How does a small protein hold on to a surface where acidic side chains alternate with aromatic rings? This site on the human CXXC motif containing zinc binding protein poses that problem. Its strands and loops present carboxylates that are costly to take out of water, right beside tyrosine and tryptophan rings that offer surface for packing.

Target sequence: MGKIALQLKATLENITNLRPVGEDFRWYLKMKCGNCGEISDKWQYIRLMDSVALKGGRGSASMVQKCKLCARENSIEILSSTIKPYNAEDNENFKTIVEFECRGLEPVDFQPQAGFAAEGVESGTAFSDINLQEKDWTDYDEKAQESVGIYEVTHQFVKC

Starting design, a 94-residue minibinder: GLLVLEKEVDGVKFYVVPGREKKPVLAIVIIKNGEPPERLSIQIKRENKNFTEEDAEEIRKKVEEILEENKDKPFSEEVKEKIIEVIEEILARQ

Predicted complex (target, then binder):
């Protein structure tokens, strides 16, 4: 059992408060079995809304999955209290945006997709349903009369 | 870098917004007046090639034409699909 942090890094143009929105936000991950090291070939997603209780009063998980190779039953939990925005001051630095409690399912890759929100840094103009699948995004802030953007999105995982 | 191109057609403002320098992304942002205003943002990414000012101007002209032809209609998926289709044709020729 252990915590893994997902850290995001991006170049921001006139944007702040970049964040996942809602309990239905899909965290697309590739998983490794902590027992045998088998890595899934397919992207899977987990969501806060899909929480399930673990037997024996051992809390909850966002996904429970038996390893196809070694048959060990593994789980992973999104730690909702650790979800944090990526702000203008984080620009071009890695920042933790979420932590996972890993009980045998360990994330090894992340694919951002739709469901992000952000605001214009000076204007507060809201931008919703931002899709970062292409690792770049641009838009226009009419209140500020300037372009906005999110570019070169990368990530890393850090044990914590 | 590329400039933001602005145009208005019968109360609908649109912007052709290139990403920052050397980014292969461009947005077409269409804002229809209202409370709240209706907003549509179309993200376009070109493989292995950045958008030029000439590309943006050609896109602006085509989007303006489509909006003129459809100015009496609600902002719809049909209008969005027409805009996307024309832009893809422009990009394919380059």
């Amino acid at each position: 059992m252990g915590k893994i942090a997902l850290q995001l890094k991006a170049t921001l143009e006139n944007i702040t408060n970049l964040r996942p929105v809602g309990e239905d936000f899909r965290w697309y991950l590739k998983m490794k079995c902590g027992n045998c090291g088998e890595i899934s070939d397919k992207w899977q997603y987990i969501r806060l809304m899909d929480s399930v209780a673990l037997k024996g009063g051992r809390g909850s998980a966002s996904m429970v999955q038996k390893c196809k190779l070694c048959a060990r039953e593994n789980s992973i939990e999104i730690l909702s209290s650790t979800i944090k925005p990526y702000n203008a001051e984080d620009n071009e630095n890695f920042k933790t945006i979420v932590e996972f409690e890993c009980r045998g399912l360990e994330p090894v890759d992340f694919q951002p997709q739709a469901g992000f929100a952000a605001e214009g840094v000076e204007s507060g103009t809201a931008f919703s349903d931002i899709n970062l699948q292409e690792k770049d995004w641009t838009d226009y802030d009419e209140k500020a009369q300037e372009s906005v953007g999110i570019y070169e999105v990368t990530h890393q995982f850090v044990k914590c | 870098g590329l400039l933001v191109l602005e145009k208005e057609v019968d109360g609908v403002k649109f912007y052709v917004v290139p990403g920052r320098e050397k980014k292969p992304v461009l947005a077409i942002v269409i804002i229809k007046n209202g409370e709240p205003p209706e907003r549509l943002s179309i993200q376009i990414k070109r493989e292995n090639k950045n958008f030029t000012e000439e590309d943006a101007e050609e896109i602006r002209k085509k989007v303006e034409e489509i909006l003129e032809e459809n100015k009496d209609k609600p902002f719809s998926e049909e209008v969005k699909e027409k805009i996307i289709e024309v832009i893809e044709e422009i990009l394919a020729r380059q």

All structures and binding outcomes here are computed predictions, and none comes from a laboratory measurement. Each variant makes replacements in the reference, the best binder so far, which at first is the starting design.

## Variant 1

Q: What follows from changing lysine 13 to tyrosine in strand 2, with alanine 27 to asparagine and valine 29 to lysine in strand 3?

A: Predicted affinity is far lower. In the reference, Lys13 forms a salt bridge with target Glu142, while Ala27 and Val29 rest against target Thr138 and Asp139. Larger polar groups may fit poorly there, but the variant cannot be placed reliably, and no single replacement can be blamed.

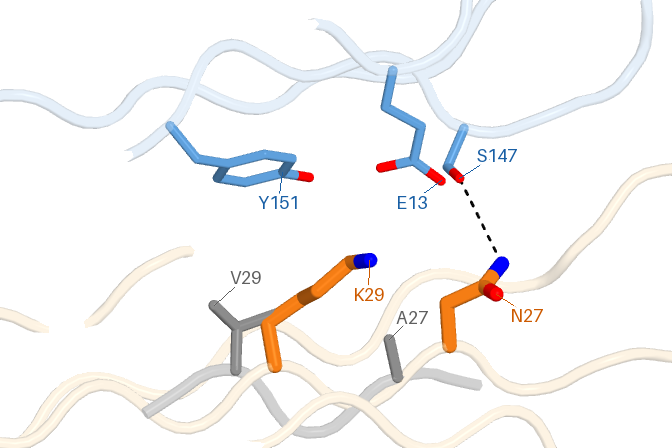
Valine 29 to lysine and alanine 27 to asparagine near target Glu13, Ser147 and Tyr151, with the old binder overlaid on the new pose (old side chains gray, new orange, target blue). Throughout, dashed lines are the polar contacts of just the one model drawn; the text goes by what most predictions agree on, which may be fewer bonds.

## Variant 2

Q: How does the binder fare with alanine 27 to glutamine, plus glutamine 43 to leucine and lysine 45 to arginine in strand 4?

A: It scores far below the reference, and its pose is uncertain. Gln43 had packed against target Trp137 and hydrogen-bonded to the backbone of target Thr138, a bond leucine's side chain cannot make. Crowding at position 27, or disturbing Lys45's salt bridge to target Glu134, could also contribute.

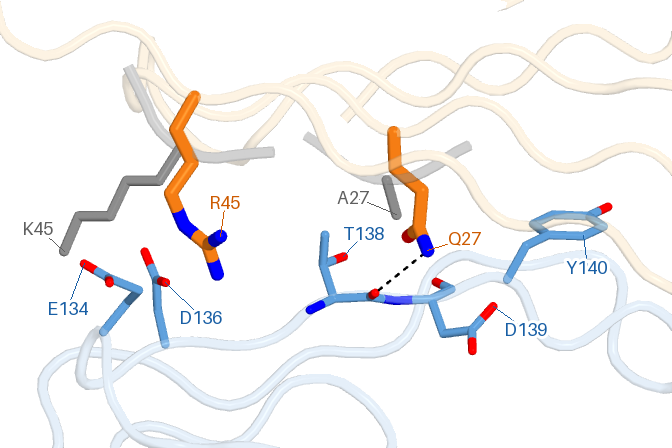
Alanine 27 to glutamine and lysine 45 to arginine, with target Glu134, Asp136 and Thr138.

## Variant 3

Q: What about valine 4 to isoleucine in a loop, tyrosine 15 to lysine in strand 2 and valine 25 to leucine in strand 3?

A: By the model, binding is far less likely, and no dependable pose emerges. Tyr15 had lain against target Tyr140 and hydrogen-bonded to target Glu142, while Val25 covered target Asp136 and Thr138. Val4 had no steady partner, so the lost ring and bulkier leucine are the likelier causes.

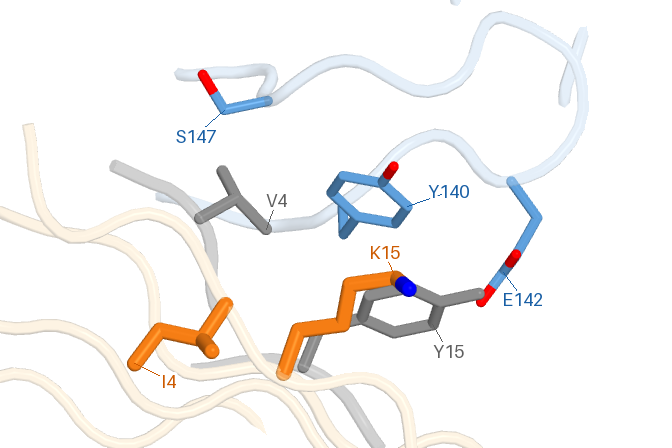
Tyrosine 15 to lysine and valine 4 to isoleucine, with target Tyr140, Glu142 and Ser147.

## Variant 4

Q: Across strands 3 and 4, what comes of leucine 26 to lysine, serine 41 to glycine and glutamine 43 to serine?

A: The variant is probably inferior by the score. Where Leu26 only grazed target Thr138, Lys26 reaches target Glu13 and Ser147. However, Gly41 loses the hydrogen bond to target Asp139, and Ser43 bonds to target Thr138 without covering Trp137. The binder shifts and Val17 leaves target Tyr140, suggesting that the new polar contacts do not repay the lost packing.

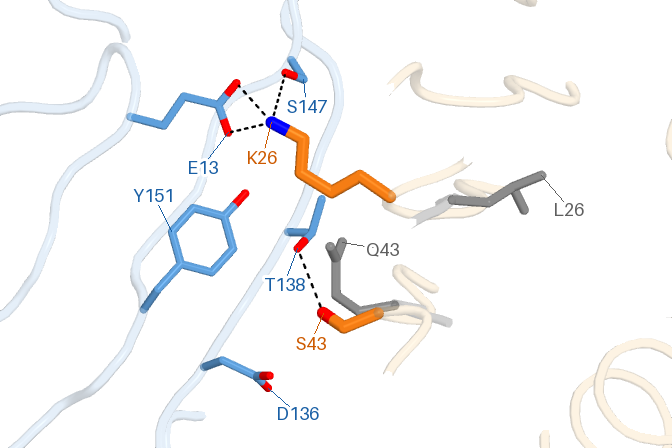
Glutamine 43 to serine and leucine 26 to lysine near target Glu13, Thr138 and Ser147, with the old binder overlaid on the new pose.

## Variant 5

Q: What if tyrosine 15 to lysine and glutamine 43 to leucine accompany glutamate 58 to phenylalanine in helix 1?

A: The combination is predicted to destabilize the complex greatly, leaving its geometry unsettled. Glu58 had no lasting contact, so the likelier cost is replacing the side chains that met target Tyr140 and Trp137, each of which also supplied a hydrogen bond.

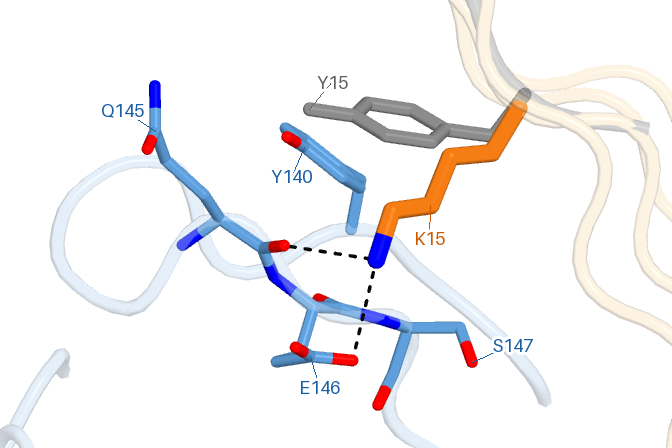
Tyrosine 15 to lysine near target Tyr140 and Ser147, with the old binder overlaid on the new pose.

## Variant 6

Q: What does leucine 26 to threonine do alone in strand 3?

A: It scores above the reference and is carried forward. Either side chain merely brushes target Thr138. Elsewhere, Tyr15 gains packing on target Glu142, Val17 meets target Thr138 and Lys23 pairs with target Glu13, while Arg20 releases target Glu13 and Tyr151. Threonine generally suits strands, so it may act by adjusting how the sheet sits.

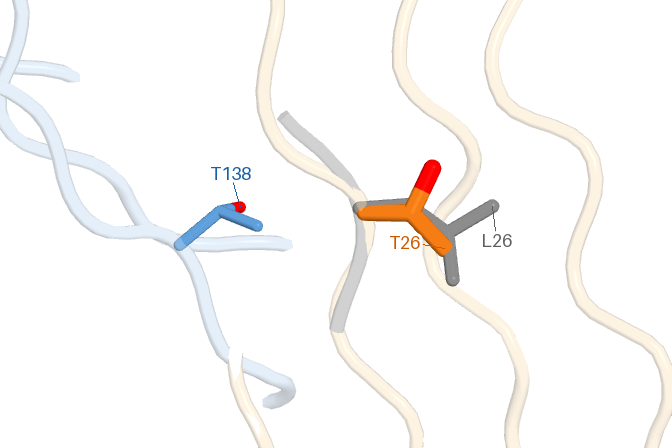
Leucine 26 to threonine beside target Thr138.

## Variant 7

Q: Does proline 74 to phenylalanine, in a loop, make a difference?

A: Predicted affinity is slightly higher, and this becomes the reference. Neither residue holds a contact with the target. Arg20 gains a salt bridge to target Glu13, while Val25 loses its packing on target Trp137 and Ser41 its bond to target Asp139. These contacts do not clearly explain the small gain.

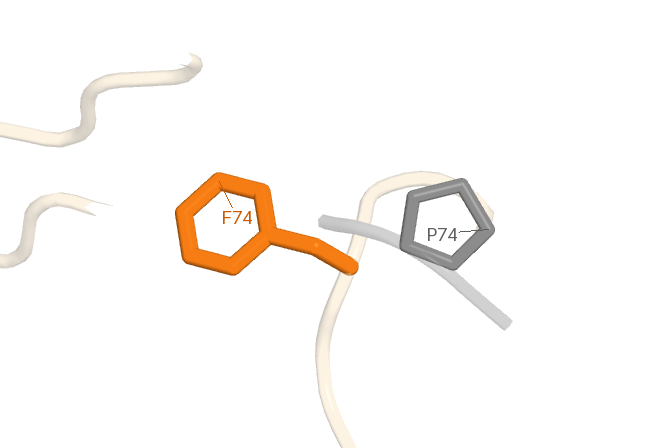
Proline 74 to phenylalanine, with no target residue near enough to draw.

## Variant 8

Q: How does lysine 45 to tyrosine in strand 4 compare?

A: It is inferior by the score. Lys45 had hydrogen-bonded to the backbone of target Glu134 and formed a salt bridge with target Asp136. Tyrosine still lies against Glu134 and bonds to the Asp136 backbone, but it is uncharged, which plausibly suits this acidic pair less. Tyr15 also loses its hold on target Glu142.

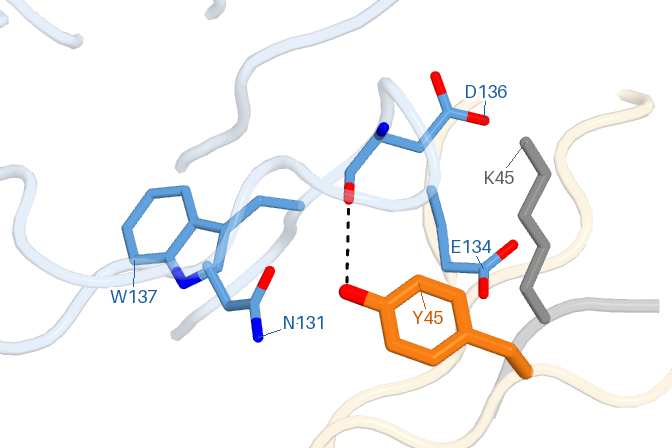
Lysine 45 to tyrosine, with target Glu134, Asp136 and Trp137.

## Variant 9

Q: What is the effect of isoleucine 31 to lysine in strand 3?

A: Predicted affinity is lower. Isoleucine's packing against target Glu142 gives way to a salt bridge with the same residue. An exposed ion pair competes with water and may be worth less than the packing it replaces. Among other shifts, Arg39 leaves target Phe127 and Pro24 leaves target Asp136.

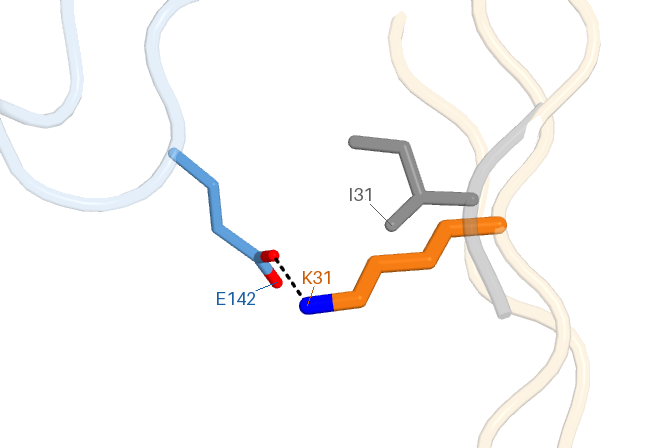
Isoleucine 31 to lysine beside target Glu142.

## Variant 10

Q: What results from leucine 3 to lysine in a loop, threonine 26 to leucine in strand 3 and arginine 60 to lysine in helix 1?

A: The variant is superior by the score and becomes the reference. Positions 3 and 60 make no steady contact, and the restored Leu26 only skims target Thr138. Val17 gains target Asp139 and Arg20 returns to target Tyr151, although salt bridges to target Glu13 and Glu142 disappear. Because the replacements came together, this does not show that leucine itself beats threonine.

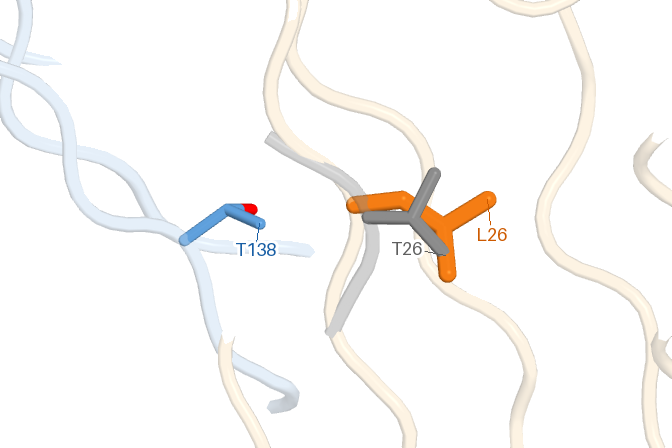
Threonine 26 to leucine beside target Thr138.

## Variant 11

Q: What happens with leucine 5 to lysine in strand 1, plus glutamate 35 to lysine and asparagine 50 to glycine in loops?

A: These replacements are predicted to stabilize the complex, and all are kept. None of the positions steadily touches the target before or after, though Val25 gains packing on target Trp137. A more positive binder may complement the acidic site at a distance, but that is an inference.

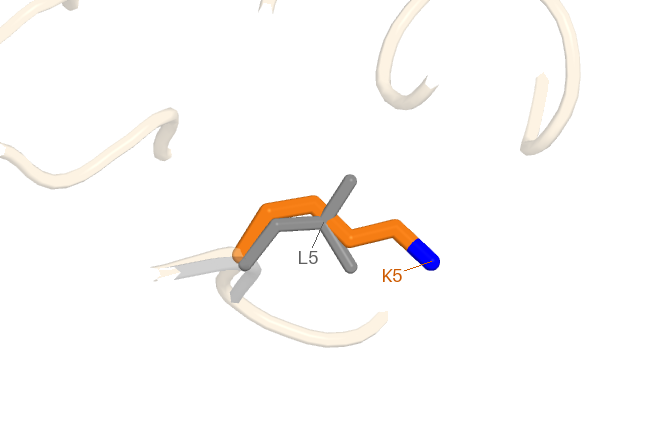
Leucine 5 to lysine, with no target residue near enough to draw.

## Variant 12

Q: What does tyrosine 15 to asparagine do by itself?

A: It scores far below the reference, with no reliable pose. Tyr15 had packed against target Tyr140 and Glu142 while hydrogen-bonding to the latter. Asparagine can form hydrogen bonds too, but it lacks the ring's breadth and reach, which are probably what this position needs.

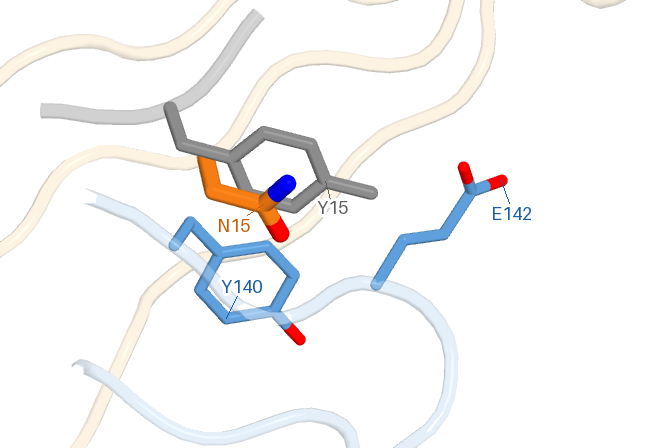
Tyrosine 15 to asparagine, with target Tyr140 and Glu142.

## Variant 13

Q: How do lysine 5 to valine, serine 41 to glycine and glutamine 43 to threonine fare together?

A: Predicted affinity is much lower. Gly41 cannot keep serine's hydrogen bond to target Asp139, and the shorter Thr43 hardly reaches target Trp137 and Thr138. Val25 also loses target Trp137, and Arg39 loses target Phe127. Position 5 stays out of contact, so a loosened strand 4 is a reasonable reading.

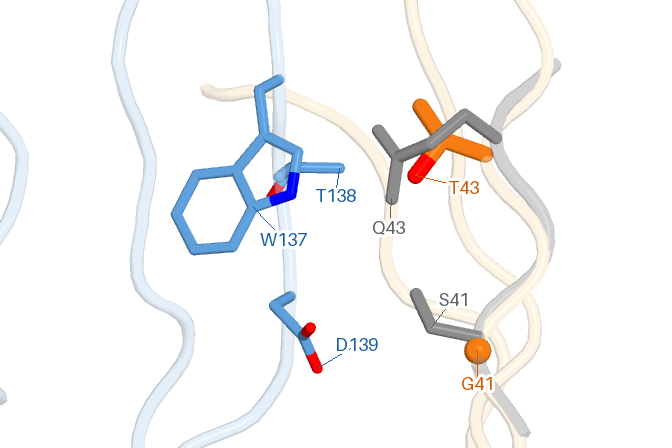
Glutamine 43 to threonine and serine 41 to glycine, with target Trp137, Thr138 and Asp139.

## Variant 14

Q: What about valine 17 to alanine in strand 2, glycine 19 to phenylalanine in the following loop and isoleucine 31 to asparagine?

A: The model makes this variant far less likely to bind and cannot position it with confidence. Val17 had nestled among target Thr138, Asp139, Tyr140 and Ser147, a space alanine would presumably underfill. Phenylalanine may crowd target Thr138 and Tyr151, which Gly19 just grazed, and asparagine removes the nonpolar group that met target Glu142.

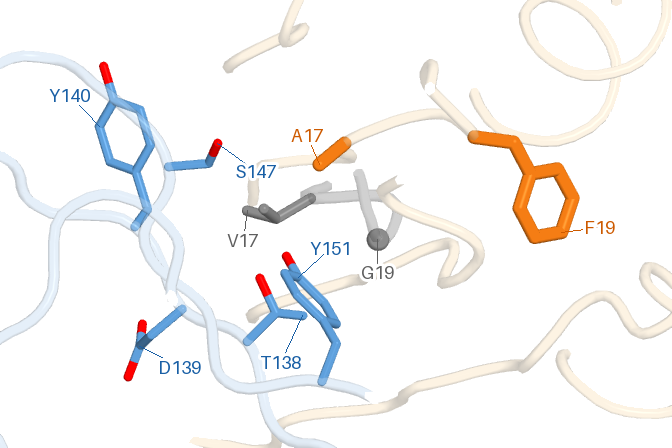
Valine 17 to alanine and glycine 19 to phenylalanine, with target Thr138, Tyr140 and Tyr151.

## Variant 15

Q: What comes of valine 17 to leucine and glycine 19 to phenylalanine, with arginine 39 to lysine in strand 4?

A: The result is far inferior by the score, and its placement is doubtful. Arg39 had packed on target Phe127, paired with target Asp139 and bonded to the backbone of target Tyr140. Lysine keeps the charge but lacks the flat, branched head that probably permits this combination. Leu17 or Phe19 could equally be too bulky.

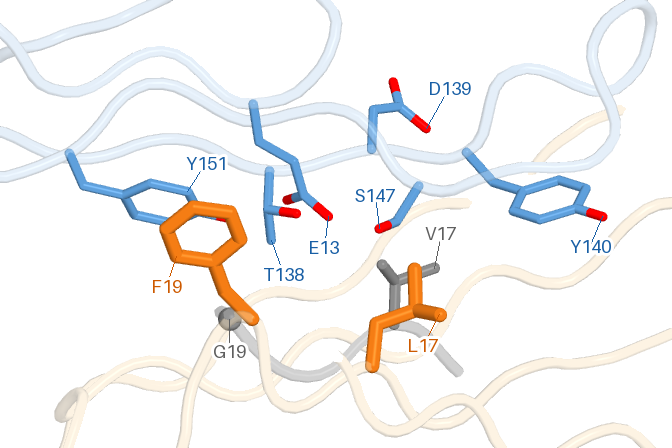
Valine 17 to leucine and glycine 19 to phenylalanine, with target Thr138, Tyr140 and Tyr151.

## Variant 16

Q: How does the binder respond to tyrosine 15 to asparagine, valine 17 to asparagine and lysine 45 to histidine?

A: Its predicted affinity is far lower, and no clear pose remains. Asn15 alone already produced a large loss. Asn17 additionally puts an amide where valine packed, and mostly neutral histidine is unlikely to preserve the salt bridge with target Asp136, but their shares are unknown.

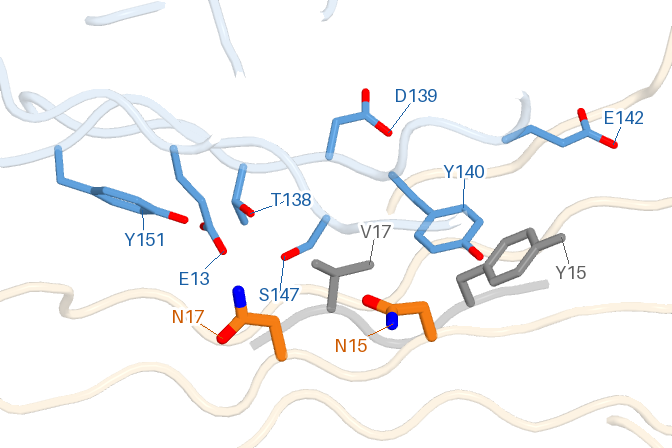
Valine 17 to asparagine and tyrosine 15 to asparagine, with target Thr138, Tyr140 and Glu142.

## Variant 17

Q: What follows from proline 24 to arginine in a loop, glutamine 43 to threonine in strand 4 and alanine 56 to proline in helix 1?

A: The variant scores far below the reference. Pro24 had rested on target Asp136, whereas Arg24 engages target Glu13, Thr138, Ser147 and Tyr151. Meanwhile Val17 loses target Asp139, Tyr140 and Ser147, and Thr43 bonds to target Thr138 without packing on Trp137. The new contacts apparently cannot offset these losses, and Pro56 may also distort its helix.

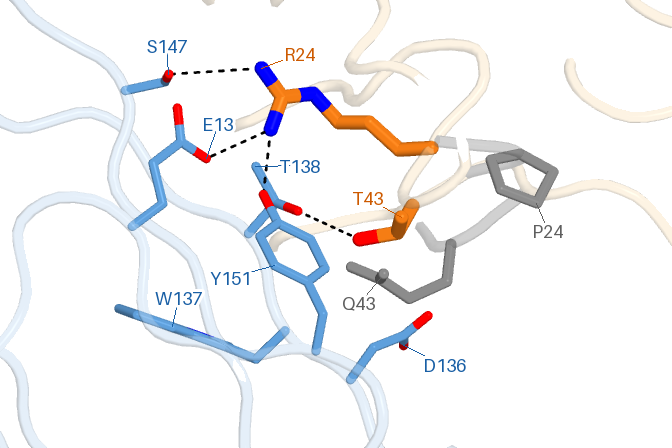
Proline 24 to arginine and glutamine 43 to threonine near target Glu13, Trp137 and Thr138, with the old binder overlaid on the new pose.

## Variant 18

Q: What happens with tyrosine 15 to leucine, arginine 20 to methionine in a loop and glutamine 43 to aspartate?

A: They are predicted to destabilize the complex severely, leaving no trustworthy pose. Leucine removes the ring beside target Tyr140. Methionine removes a positive charge where Arg20 met target Glu13 and Tyr151, and aspartate brings a negative one toward an acidic strand. Any of these could contribute.

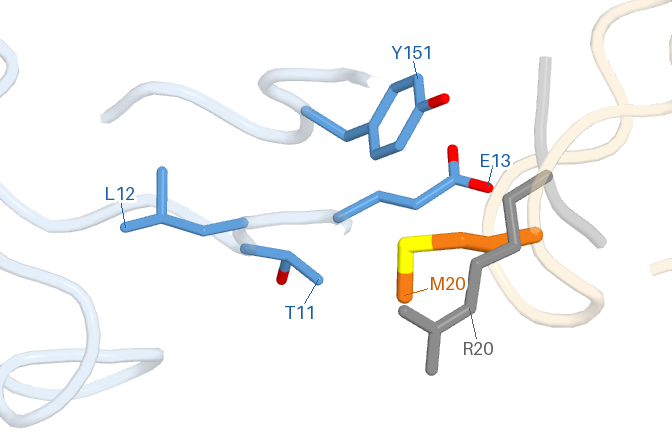
Arginine 20 to methionine, with target Leu12, Glu13 and Tyr151.

## What this target wants

The best design is variant 11, which scores far above the start. It carries lysines at positions 3, 5, 35 and 60, glycine at 50 and phenylalanine at 74.

Final sequence: GLKVKEKEVDGVKFYVVPGREKKPVLAIVIIKNGKPPERLSIQIKRENKGFTEEDAEEIKKKVEEILEENKDKFFSEEVKEKIIEVIEEILARQ

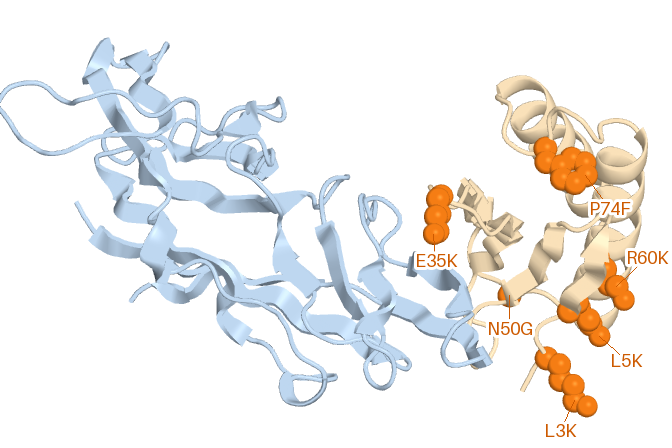
The final complex, with the target pale blue, the binder pale orange and side chains that differ from the start as orange spheres.

The predictions favor a binder sheet laid against the target's stretch from Asp136 to Tyr140. The clearest preference is for Tyr15, whose ring meets target Tyr140 and whose hydroxyl can reach target Glu142. Single replacements also favor nonpolar Ile31 against target Glu142 and positive Lys45 beside target Glu134 and Asp136.

Grouped replacements support the rest less directly. The modelled interface favors compact nonpolar side chains at Val17, Val25, Ala27 and Val29. It uses Arg39 and Ser41 as polar partners for target Asp139, and the long, neutral Gln43 to span target Trp137 and the Thr138 backbone. In the binder's loop, the long basic side chains of Arg20 and Lys23 lie against target Tyr151.

The predictions disfavor removing the ring at 15 and trading packing for a new salt bridge, as well as combinations that shorten Gln43 or enlarge Gly19 or Ala27. They favor keeping the contacting side chains intact, and the variants that gained while adding positive charge placed it outside the interface.